The target is a DUF6922 domain-containing protein from Bacteroidota.

Target sequence: MKLTKFSNHLFWDVNRDQLDLEKDKSFIIHRVLTYGLWQDWLLIRDYFGVDDIAQTAMKFKELDSKSLAFISAVSETDVHKFRCYITKQSVPKHWNF

Starting antibody Fv, with heavy (HC) and light (LC) chains each numbered sequentially: VH: QVQLQESGPGLVKPSQTLSLTCTVSGYSITSGGSWNWIRQHPGKGLEWIGYIYYSGSTSYNPSLKSRVTISRDTSKNQFSLKLSSVTAADTAVYYCARIEADGDYWGQGTLVTVSS VL: DVVMTQSPLSLPVTLGQPASISCRSSQSVPTFGGIAELEWFQQRPGQSPRLLIYGTSYRASGVPDRFSGSGSGTDFTLKISRVEAEDVGVYYCYQRRIGRQTFGQGTKLEIK

This is the structural model for those sequences.
């Protein structure tokens, strides 16, 4: 699979030619889950597989609630196993800077 | 072109282990995707048994999980199914498959009969 | 467990007429970008299954445009606008939750 197949908006801040699917796996998965279109999801789903994506995403420090709910549901992984879920439960809502 | 072909005994005695192998050509089983076993009972529909991922991770149908092992031999580009303690209820056509969004690849299927 | 229920299970159709097959999931099908991961497979007599529709409504490669899919949540539909003789076979809906991949019971399409 070539990185040129991903939507252009995913990698606005990096040189796409320097990304590697295996070396930069965590970064690519996070971008697709957060900002990807359906086609981008299919690319990582078909290449890495849902198990591998979920194991990677469990380690994310931050992931929005919609993306978390999706990967938890499709992988049949309890939301409580995700690092980002634990972080959200402990952060005060009124924290402003 | 990608091809999958099932092989193994067509007749298995009750209480024994059903063992099937899928030989893959035209694609490396370590290059991506999920490698599935699916069966179809006579006159009935399809039942997903489980898969092995390109990484080696496995997932199994909960109703079969206690009796199923899926493994691979990357040097032969093969993945295999073992189903233990079989009964007549395990008589089915067994397919190996790689299912992807832009296309899917299935073996031709092999009938396994469980009978004395 | 996720149960996929198809209706009807037997569908006799006159050549050239439309056909419609329903699939209901016991749980809501996960969505990404508003698109549910619901698939349809076709199995012609004596053949292996093949992917027909993915993501609820996207046709797989080589599938004629007379096939269309729709639906959301728990309710999904496969439609054939004009049935042809080659469409005879069994149609299955399928959901992809890991460890719970589940086919519907199948709908046998026959020509009257």
């Amino acid at each position: 699979m070539k990185l040129t197949k991903f939507s252009n908006h995913l990698f606005w801040d990096v040189n796409r030619d320097q990304l590697d699917l295996e070396k930069d796996k965590s970064f690519i998965i996070h971008r697709v889950l957060t900002y990807g279109l359906w086609q981008d999801w299919l690319l990582i789903r078909d290449y890495f597989g849902v198990d591998d994506i979920a194991q990677t995403a469990m380690k994310f420090k931050e992931l929005d609630s919609k993306s978390l709910a999706f990967i938890s549901a499709v992988s049949e992984t309890d939301v409580h196993k995700f690092r980002c879920y634990i972080t959200k439960q402990s952060v005060p809502k009124h924290w402003n800077f | 072109q990608v091809q999958l072909q099932e092989s193994g005994p067509g007749l298995v005695k009750p209480s024994q282990t059903l063992s099937l192998t899928c030989t893959v050509s035209g694609y490396s089983i370590t290059s991506g995707g999920s490698w599935n076993w699916i069966r179809q009972h006579p006159g009935k529909g399809l039942e997903w048994i489980g898969y092995i991922y390109y990484s080696g991770s496995t997932s199994y149908n909960p109703s079969l999980k206690s009796r199923v092992t899926i493994s691979r031999d990357t040097s032969k580009n093969q993945f295999s199914l073992k189903l233990s303690s079989v009964t007549a209820a395990d008589t089915a056509v067994y397919y190996c498959a790689r299912i992807e969004a832009d296309g899917d690849y299935w073996g031709q299927g092999t009938l396994v009969t469980v009978s004395s | 467990d996720v149960v996929m229920t198809q209706s009807p299970l037997s569908l006799p159709v006159t050549l050239g007429q439309p056909a419609s097959i329903s699939c209901r999931s016991s749980q809501s099908v996960p969505t990404f970008g508003g698109i549910a991961e619901l698939e349809w497979f076709q199995q012609r007599p004596g053949q292996s299954p093949r992917l027909l529709i993915y993501g609820t409504s996207y046709r797989a490669s080589g599938v004629p445009d007379r096939f269309s899919g729709s639906g959301s949540g728990t309710d999904f539909t496969l439609k054939i606008s004009r049935v042809e003789a080659e469409d005879v076979g069994v149609y299955y809906c399928y959901q992809r939750r890991i460890g719970r991949q589940t086919f519907g019971q199948g709908t046998k399409l026959e020509i009257k």

All structures and outcomes here come from computation, and none has been measured in a lab.

The first trial, LC Thr31Trp, is predicted to bind far worse than the starting design, our baseline. The threonine only grazes the target's Phe70, and with tryptophan the complex cannot be modelled reliably. This spot in CDR-L1 may lack room for a large ring.

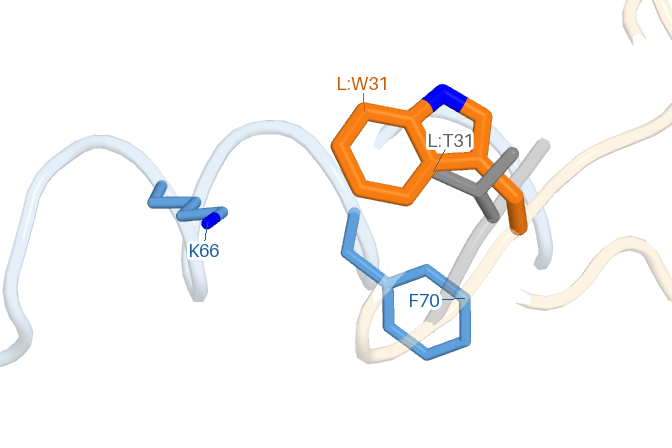
LC Thr31Trp near target Lys66 and Phe70, with the old side chain gray, the new one orange and target residues blue. Here and below, any dashes link polar atoms that lie close in one sampled model; the text goes by what most predictions agree on, which may be fewer bonds.

LC Glu37Trp makes a much poorer predicted binder. The glutamate lies against the target's Trp38 and Trp41, hydrogen-bonds to Trp41 and forms a salt bridge with Arg45. The variant has no dependable pose, plausibly because tryptophan cannot replace that charge pairing.

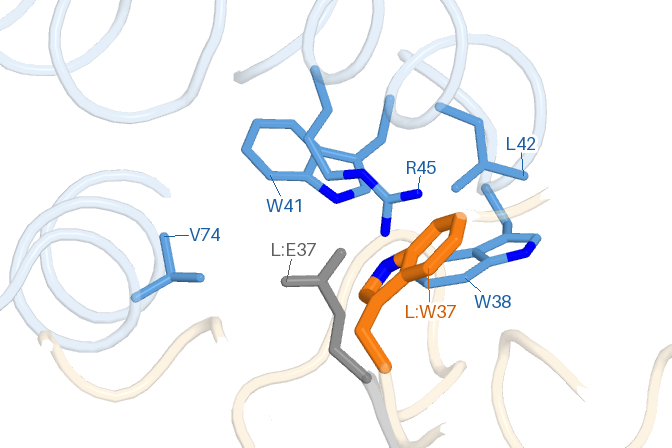
LC Glu37Trp overlaid on the baseline pose, with target Trp38, Trp41 and Arg45.

With HC Tyr54Phe, predicted binding is far weaker. This CDR-H2 tyrosine rests on the target's Phe48, and removing just its hydroxyl leaves the binding mode uncertain. Ring packing alone does not explain so large an effect.

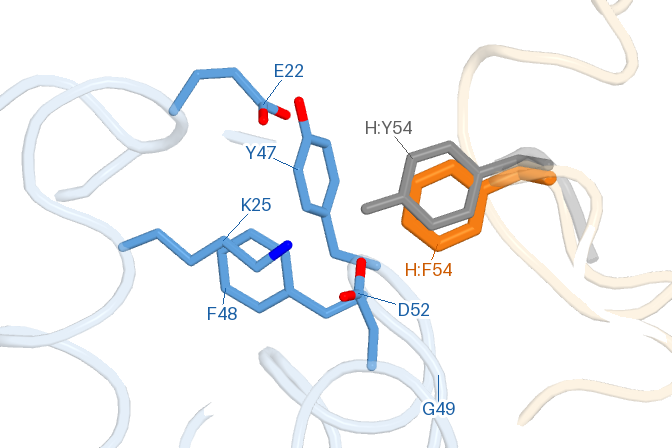
HC Tyr54Phe overlaid on the baseline pose, with target Glu22, Tyr47 and Phe48.

Together, HC Tyr53Trp, HC Ser57Arg and LC Ile98Gly are predicted to bind better. HC position 53 trades contacts with the target's Val50 and Asp51 for packing on Phe48 and hydrogen bonds to the backbone of Tyr47 and Phe48. HC Arg57 remains peripheral, while LC Gly98 sheds the isoleucine's packing but keeps its backbone hydrogen bond to target Val74.

Elsewhere, HC Tyr54 gains a hydrogen bond to target Glu22, and LC Glu39 a salt bridge to target Arg45. No single substitution can take the credit, and all three enter the baseline.

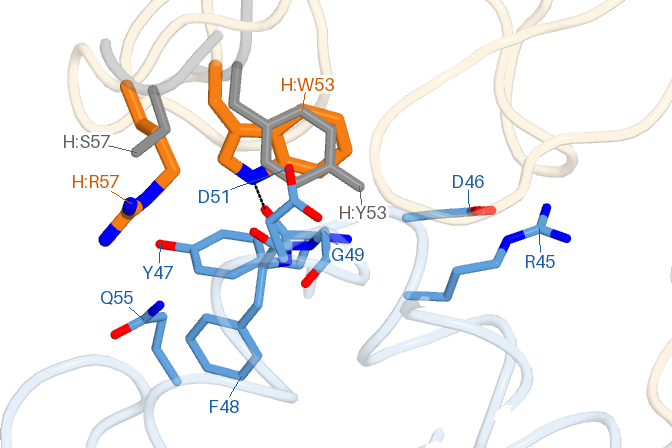
HC Tyr53Trp and HC Ser57Arg, with target Tyr47, Phe48, Gly49, Asp51 and Gln55.

HC Asp102Tyr, in CDR-H3, is predicted to stabilize the complex and is carried forward. The aspartate makes a backbone hydrogen bond to the target's Asp46, but also puts two negative charges close together. Tyrosine packs against target Leu42 instead, and HC Glu100 no longer crowds Asp46 with its charge. Less repulsion and added hydrophobic contact probably both help.

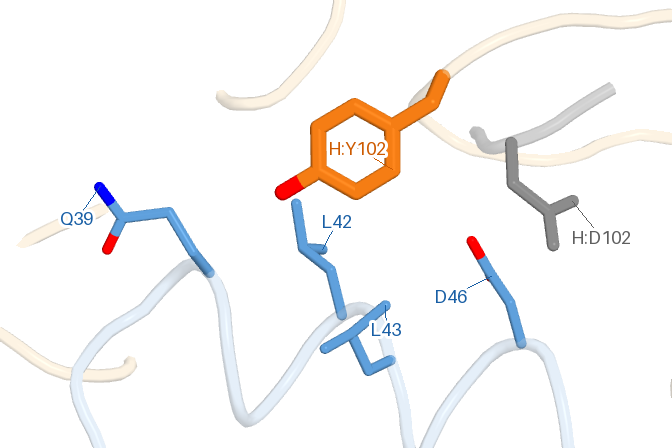
HC Asp102Tyr, with target Leu42 and Asp46.

LC Glu37Met is far inferior by the score. Methionine still touches the target's Trp41, but loses the hydrogen bond to it and the salt bridge to Arg45. Since it is close to glutamate in size, the missing polar interactions are the likely cause.

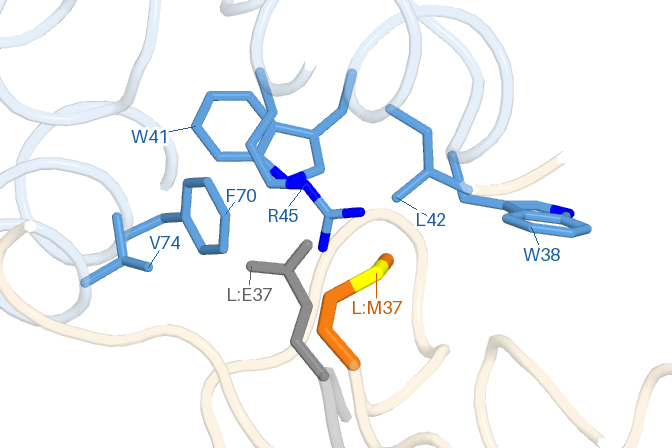
LC Glu37Met, with target Trp38, Trp41 and Arg45.

Predicted binding is weaker with LC Gly99Lys, in CDR-L3. Glycine only brushes the target's Asp51, and lysine comes near Asp51, Ser75 and Glu76 without forming a salt bridge. HC Trp53 also loses contact with target Tyr47. Nearby acids evidently do not guarantee a gain from positive charge.

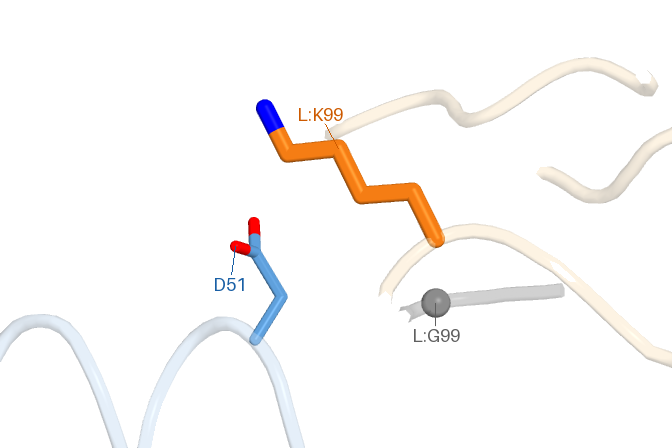
LC Gly99Lys beside target Asp51.

The combination of HC Trp53Ser, LC Thr31Met and LC Phe32Ile is predicted to bind much worse. Serine abandons the tryptophan's packing along target residues Asp46 to Gly49, and methionine adds little. LC Phe32 nestles among the target's Leu33, Gly36, Leu37, Trp38, Trp41 and Phe70, whereas isoleucine reaches only the aromatic ones. New polar bonds to target Asp51 and Asp52 apparently cannot make up for the two lost rings.

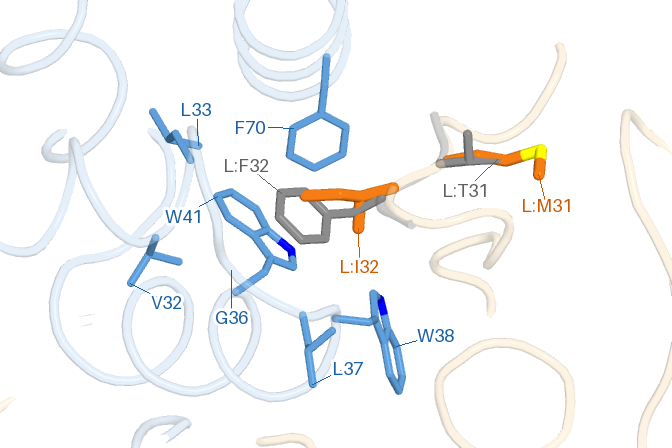
LC Phe32Ile and LC Thr31Met, with target Leu33, Gly36, Leu37, Trp38, Trp41 and Phe70.

LC Tyr54Ile, a framework substitution, gives a better predicted binder and joins the baseline. The tyrosine packs against the target's Leu42, which isoleucine scarcely reaches, and HC Trp53 loses contact with target Asp46. The contacts do not account for this gain.

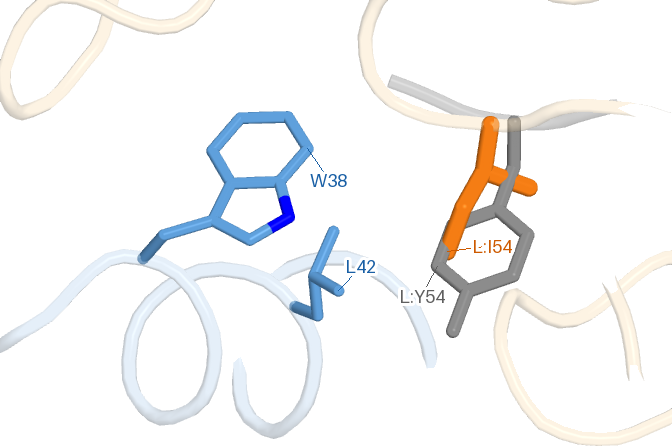
LC Tyr54Ile, with target Trp38 and Leu42.

HC Gly32Leu, HC Tyr54Phe and LC Arg97Lys are together predicted to destabilize the complex greatly. The leucine gains packing on the target's Tyr47, but neighbouring HC Gly33 loses its backbone hydrogen bond to that residue. The phenylalanine keeps Tyr47 while losing Glu22 and Phe48. The lysine stays on target Glu76, and LC Glu39 loses its salt bridge. HC Tyr54Phe is a likely contributor, given its earlier result alone.

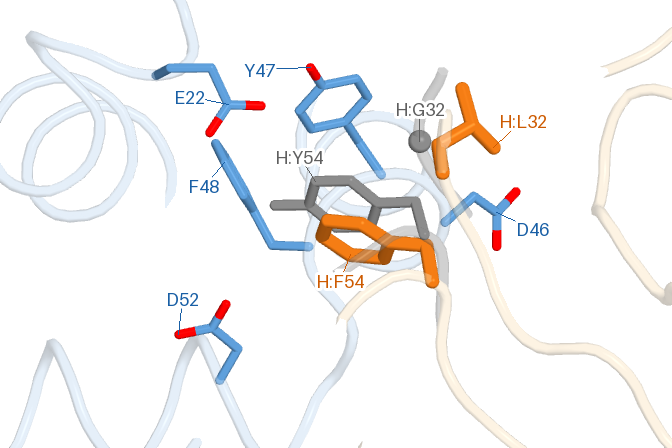
HC Tyr54Phe and HC Gly32Leu, with target Glu22, Tyr47 and Phe48.

Predicted binding is also far weaker with HC Gly32Pro, HC Ile99Pro and LC Phe32Leu. HC Pro32 meets the target's Tyr47, and HC Pro99 has no stable contact. The leucine retains only Trp41 and Phe70 of the phenylalanine's target pocket. Salt bridges form with target Asp46 and Arg45, but the hydrogen bonds from HC Gly33 and HC Tyr54 vanish. An underfilled pocket and stiffened loops could both be responsible.

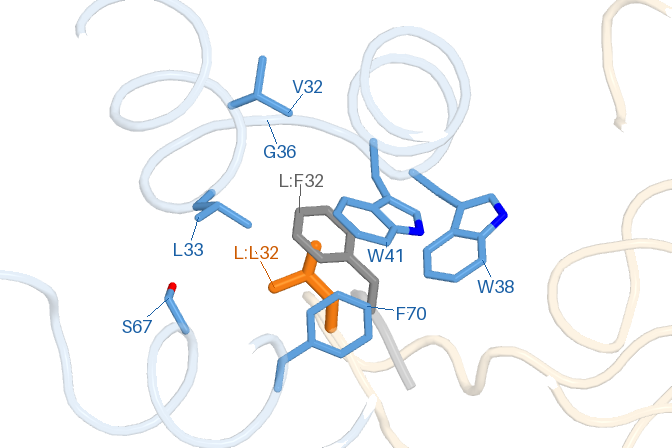
LC Phe32Leu, with target Leu33, Gly36, Trp38, Trp41 and Phe70.

The next trial combines HC Ser34Asp, HC Tyr54Val and HC Ala101Pro, and is inferior by the score. The aspartate drops serine's faint contact with the target's Asp46. Valine loses Glu22 and Phe48 and only skims Tyr47. Proline keeps the packing on Leu42 but, having no amide hydrogen, cannot donate alanine's backbone hydrogen bond to Asp46. Any of these losses may matter.

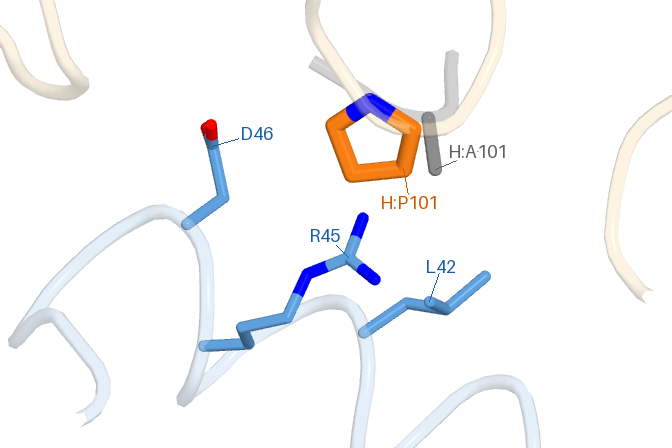
HC Ala101Pro, with target Leu42, Arg45 and Asp46.

HC Tyr54Glu, LC Phe32Val and LC Arg100Gln yield a much poorer predicted binder, with no trustworthy pose. They remove two well-packed rings and the arginine's salt bridge to the target's Glu76. The new glutamate might also repel target Glu22, though the effects cannot be separated.

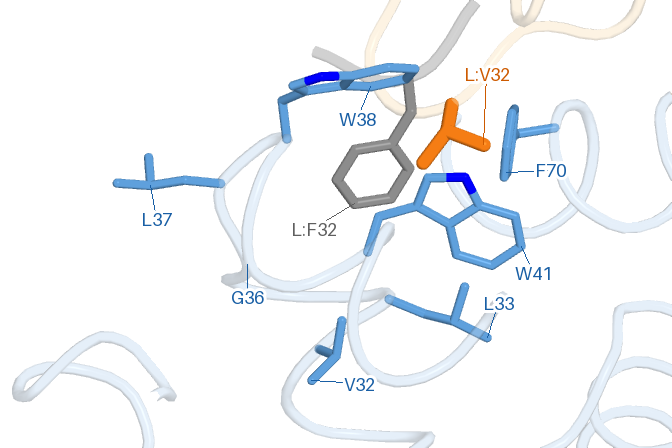
LC Phe32Val overlaid on the baseline pose, with target Leu33, Trp38, Trp41 and Phe70.

With LC Thr31Gly, LC Gly98Pro and LC Gly99His, predicted binding is essentially unchanged, so the baseline stays. Position 31 remains marginal. Proline swaps the backbone hydrogen bond to the target's Val74 for packing on Val50 and Ser75, and histidine hydrogen-bonds to Asp51. CDR-L1 meanwhile loses some packing, so gains and losses may cancel.

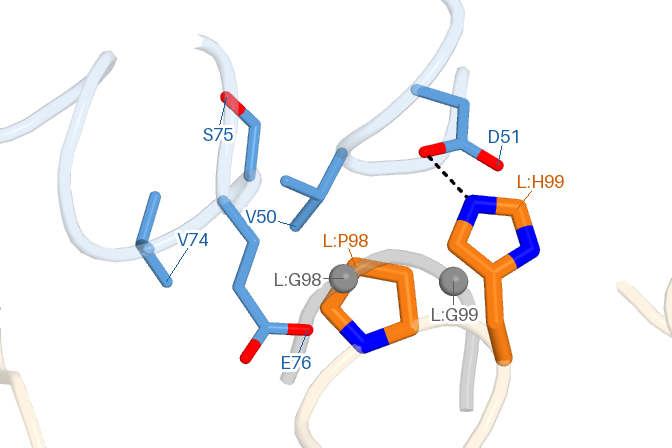
LC Gly98Pro and LC Gly99His, with target Val50, Asp51, Val74 and Ser75.

LC Glu37Asn, LC Arg97Thr and LC Gly98Lys are predicted to bind far worse. Asparagine offers the target's Arg45 a hydrogen bond in place of a salt bridge, and loses Trp38 and Trp41. Threonine hydrogen-bonds to Glu76, while lysine keeps the backbone bond to Val74 and adds packing on Asp51 and Ser75. The earlier trials at LC position 37 make the lost glutamate the main suspect.

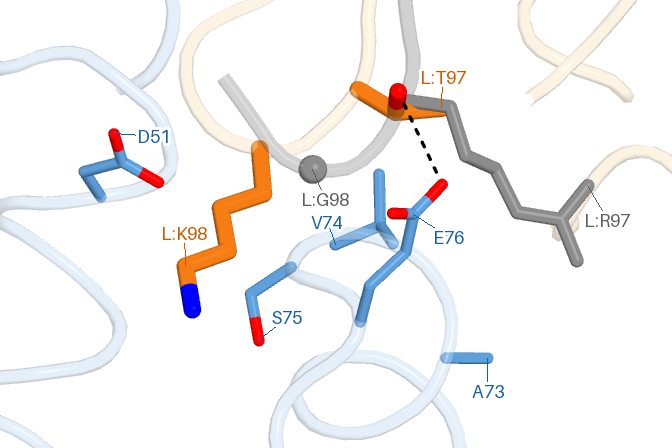
LC Gly98Lys and LC Arg97Thr, with target Asp51, Val74, Ser75 and Glu76.

LC Gly99Asn is about level by the score and is not kept. Asparagine packs against the target's Asp51, which glycine hardly reaches, but the extra contact seems to be worth little.

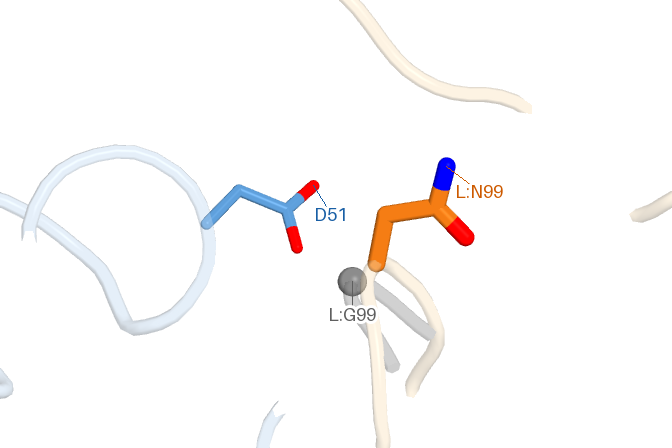
LC Gly99Asn beside target Asp51.

LC Pro30Tyr is predicted to destabilize the complex severely. Proline sits against the target's Phe70, Ala73 and Val74, and the tyrosine variant cannot be placed with confidence. The compact ring probably suits this hydrophobic patch and may also hold CDR-L1 in shape.

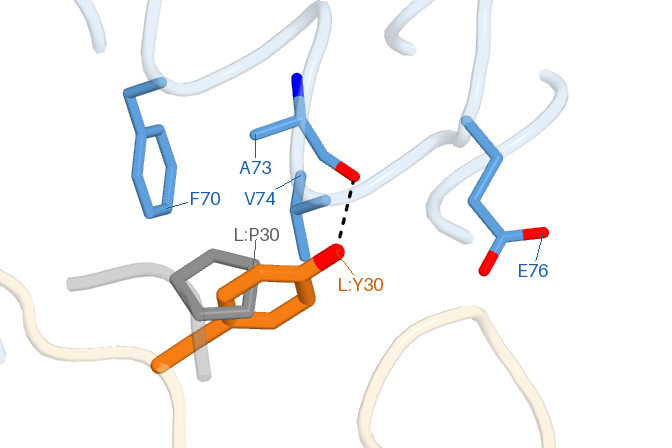
LC Pro30Tyr, with target Phe70, Ala73 and Val74.

The best design carries HC Tyr53Trp, HC Ser57Arg, HC Asp102Tyr, LC Tyr54Ile and LC Ile98Gly. It is predicted to bind far better than the start, with a confidently modelled interface.

Final sequence: VH: QVQLQESGPGLVKPSQTLSLTCTVSGYSITSGGSWNWIRQHPGKGLEWIGYIWYSGRTSYNPSLKSRVTISRDTSKNQFSLKLSSVTAADTAVYYCARIEAYGDYWGQGTLVTVSS VL: DVVMTQSPLSLPVTLGQPASISCRSSQSVPTFGGIAELEWFQQRPGQSPRLLIIGTSYRASGVPDRFSGSGSGTDFTLKISRVEAEDVGVYYCYQRRGGRQTFGQGTKLEIK

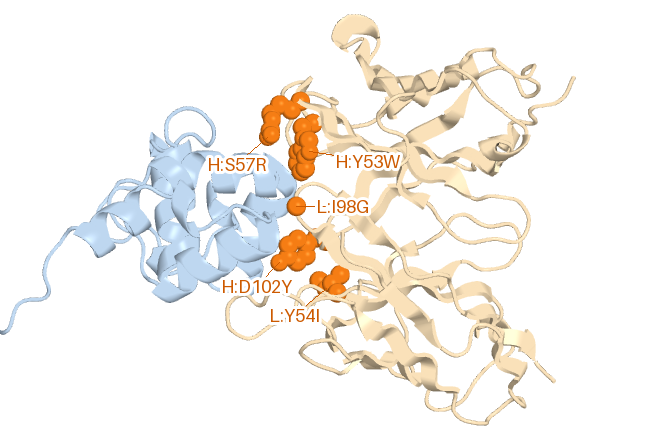
The final complex, with the target pale blue, the binder pale orange and side chains that differ from the start as orange spheres.

On the light chain, the predictions favor a compact proline at LC 30 against the target's Phe70, Ala73 and Val74, and a glutamate at LC 37 to engage target Trp41 and Arg45. Phenylalanine at LC 32 fills the pocket lined by target Trp38, Trp41 and Phe70. Smaller residues there accompany large losses, though only in combined trials. The best design also keeps LC Arg97 and Arg100 at target Glu76, and prefers isoleucine to tyrosine at LC 54 for unclear reasons.

On the heavy chain, they favor aromatics along the target's Tyr47 and Phe48: tryptophan at HC 53, supported only by combined trials, and tyrosine with its hydroxyl at HC 54. At HC 102, tyrosine against target Leu42 does better than an acid beside target Asp46. They argue against bulky rings at LC 30 and 31, lysine at LC 99, and giving up established hydrogen bonds or salt bridges for extra contact around the rim.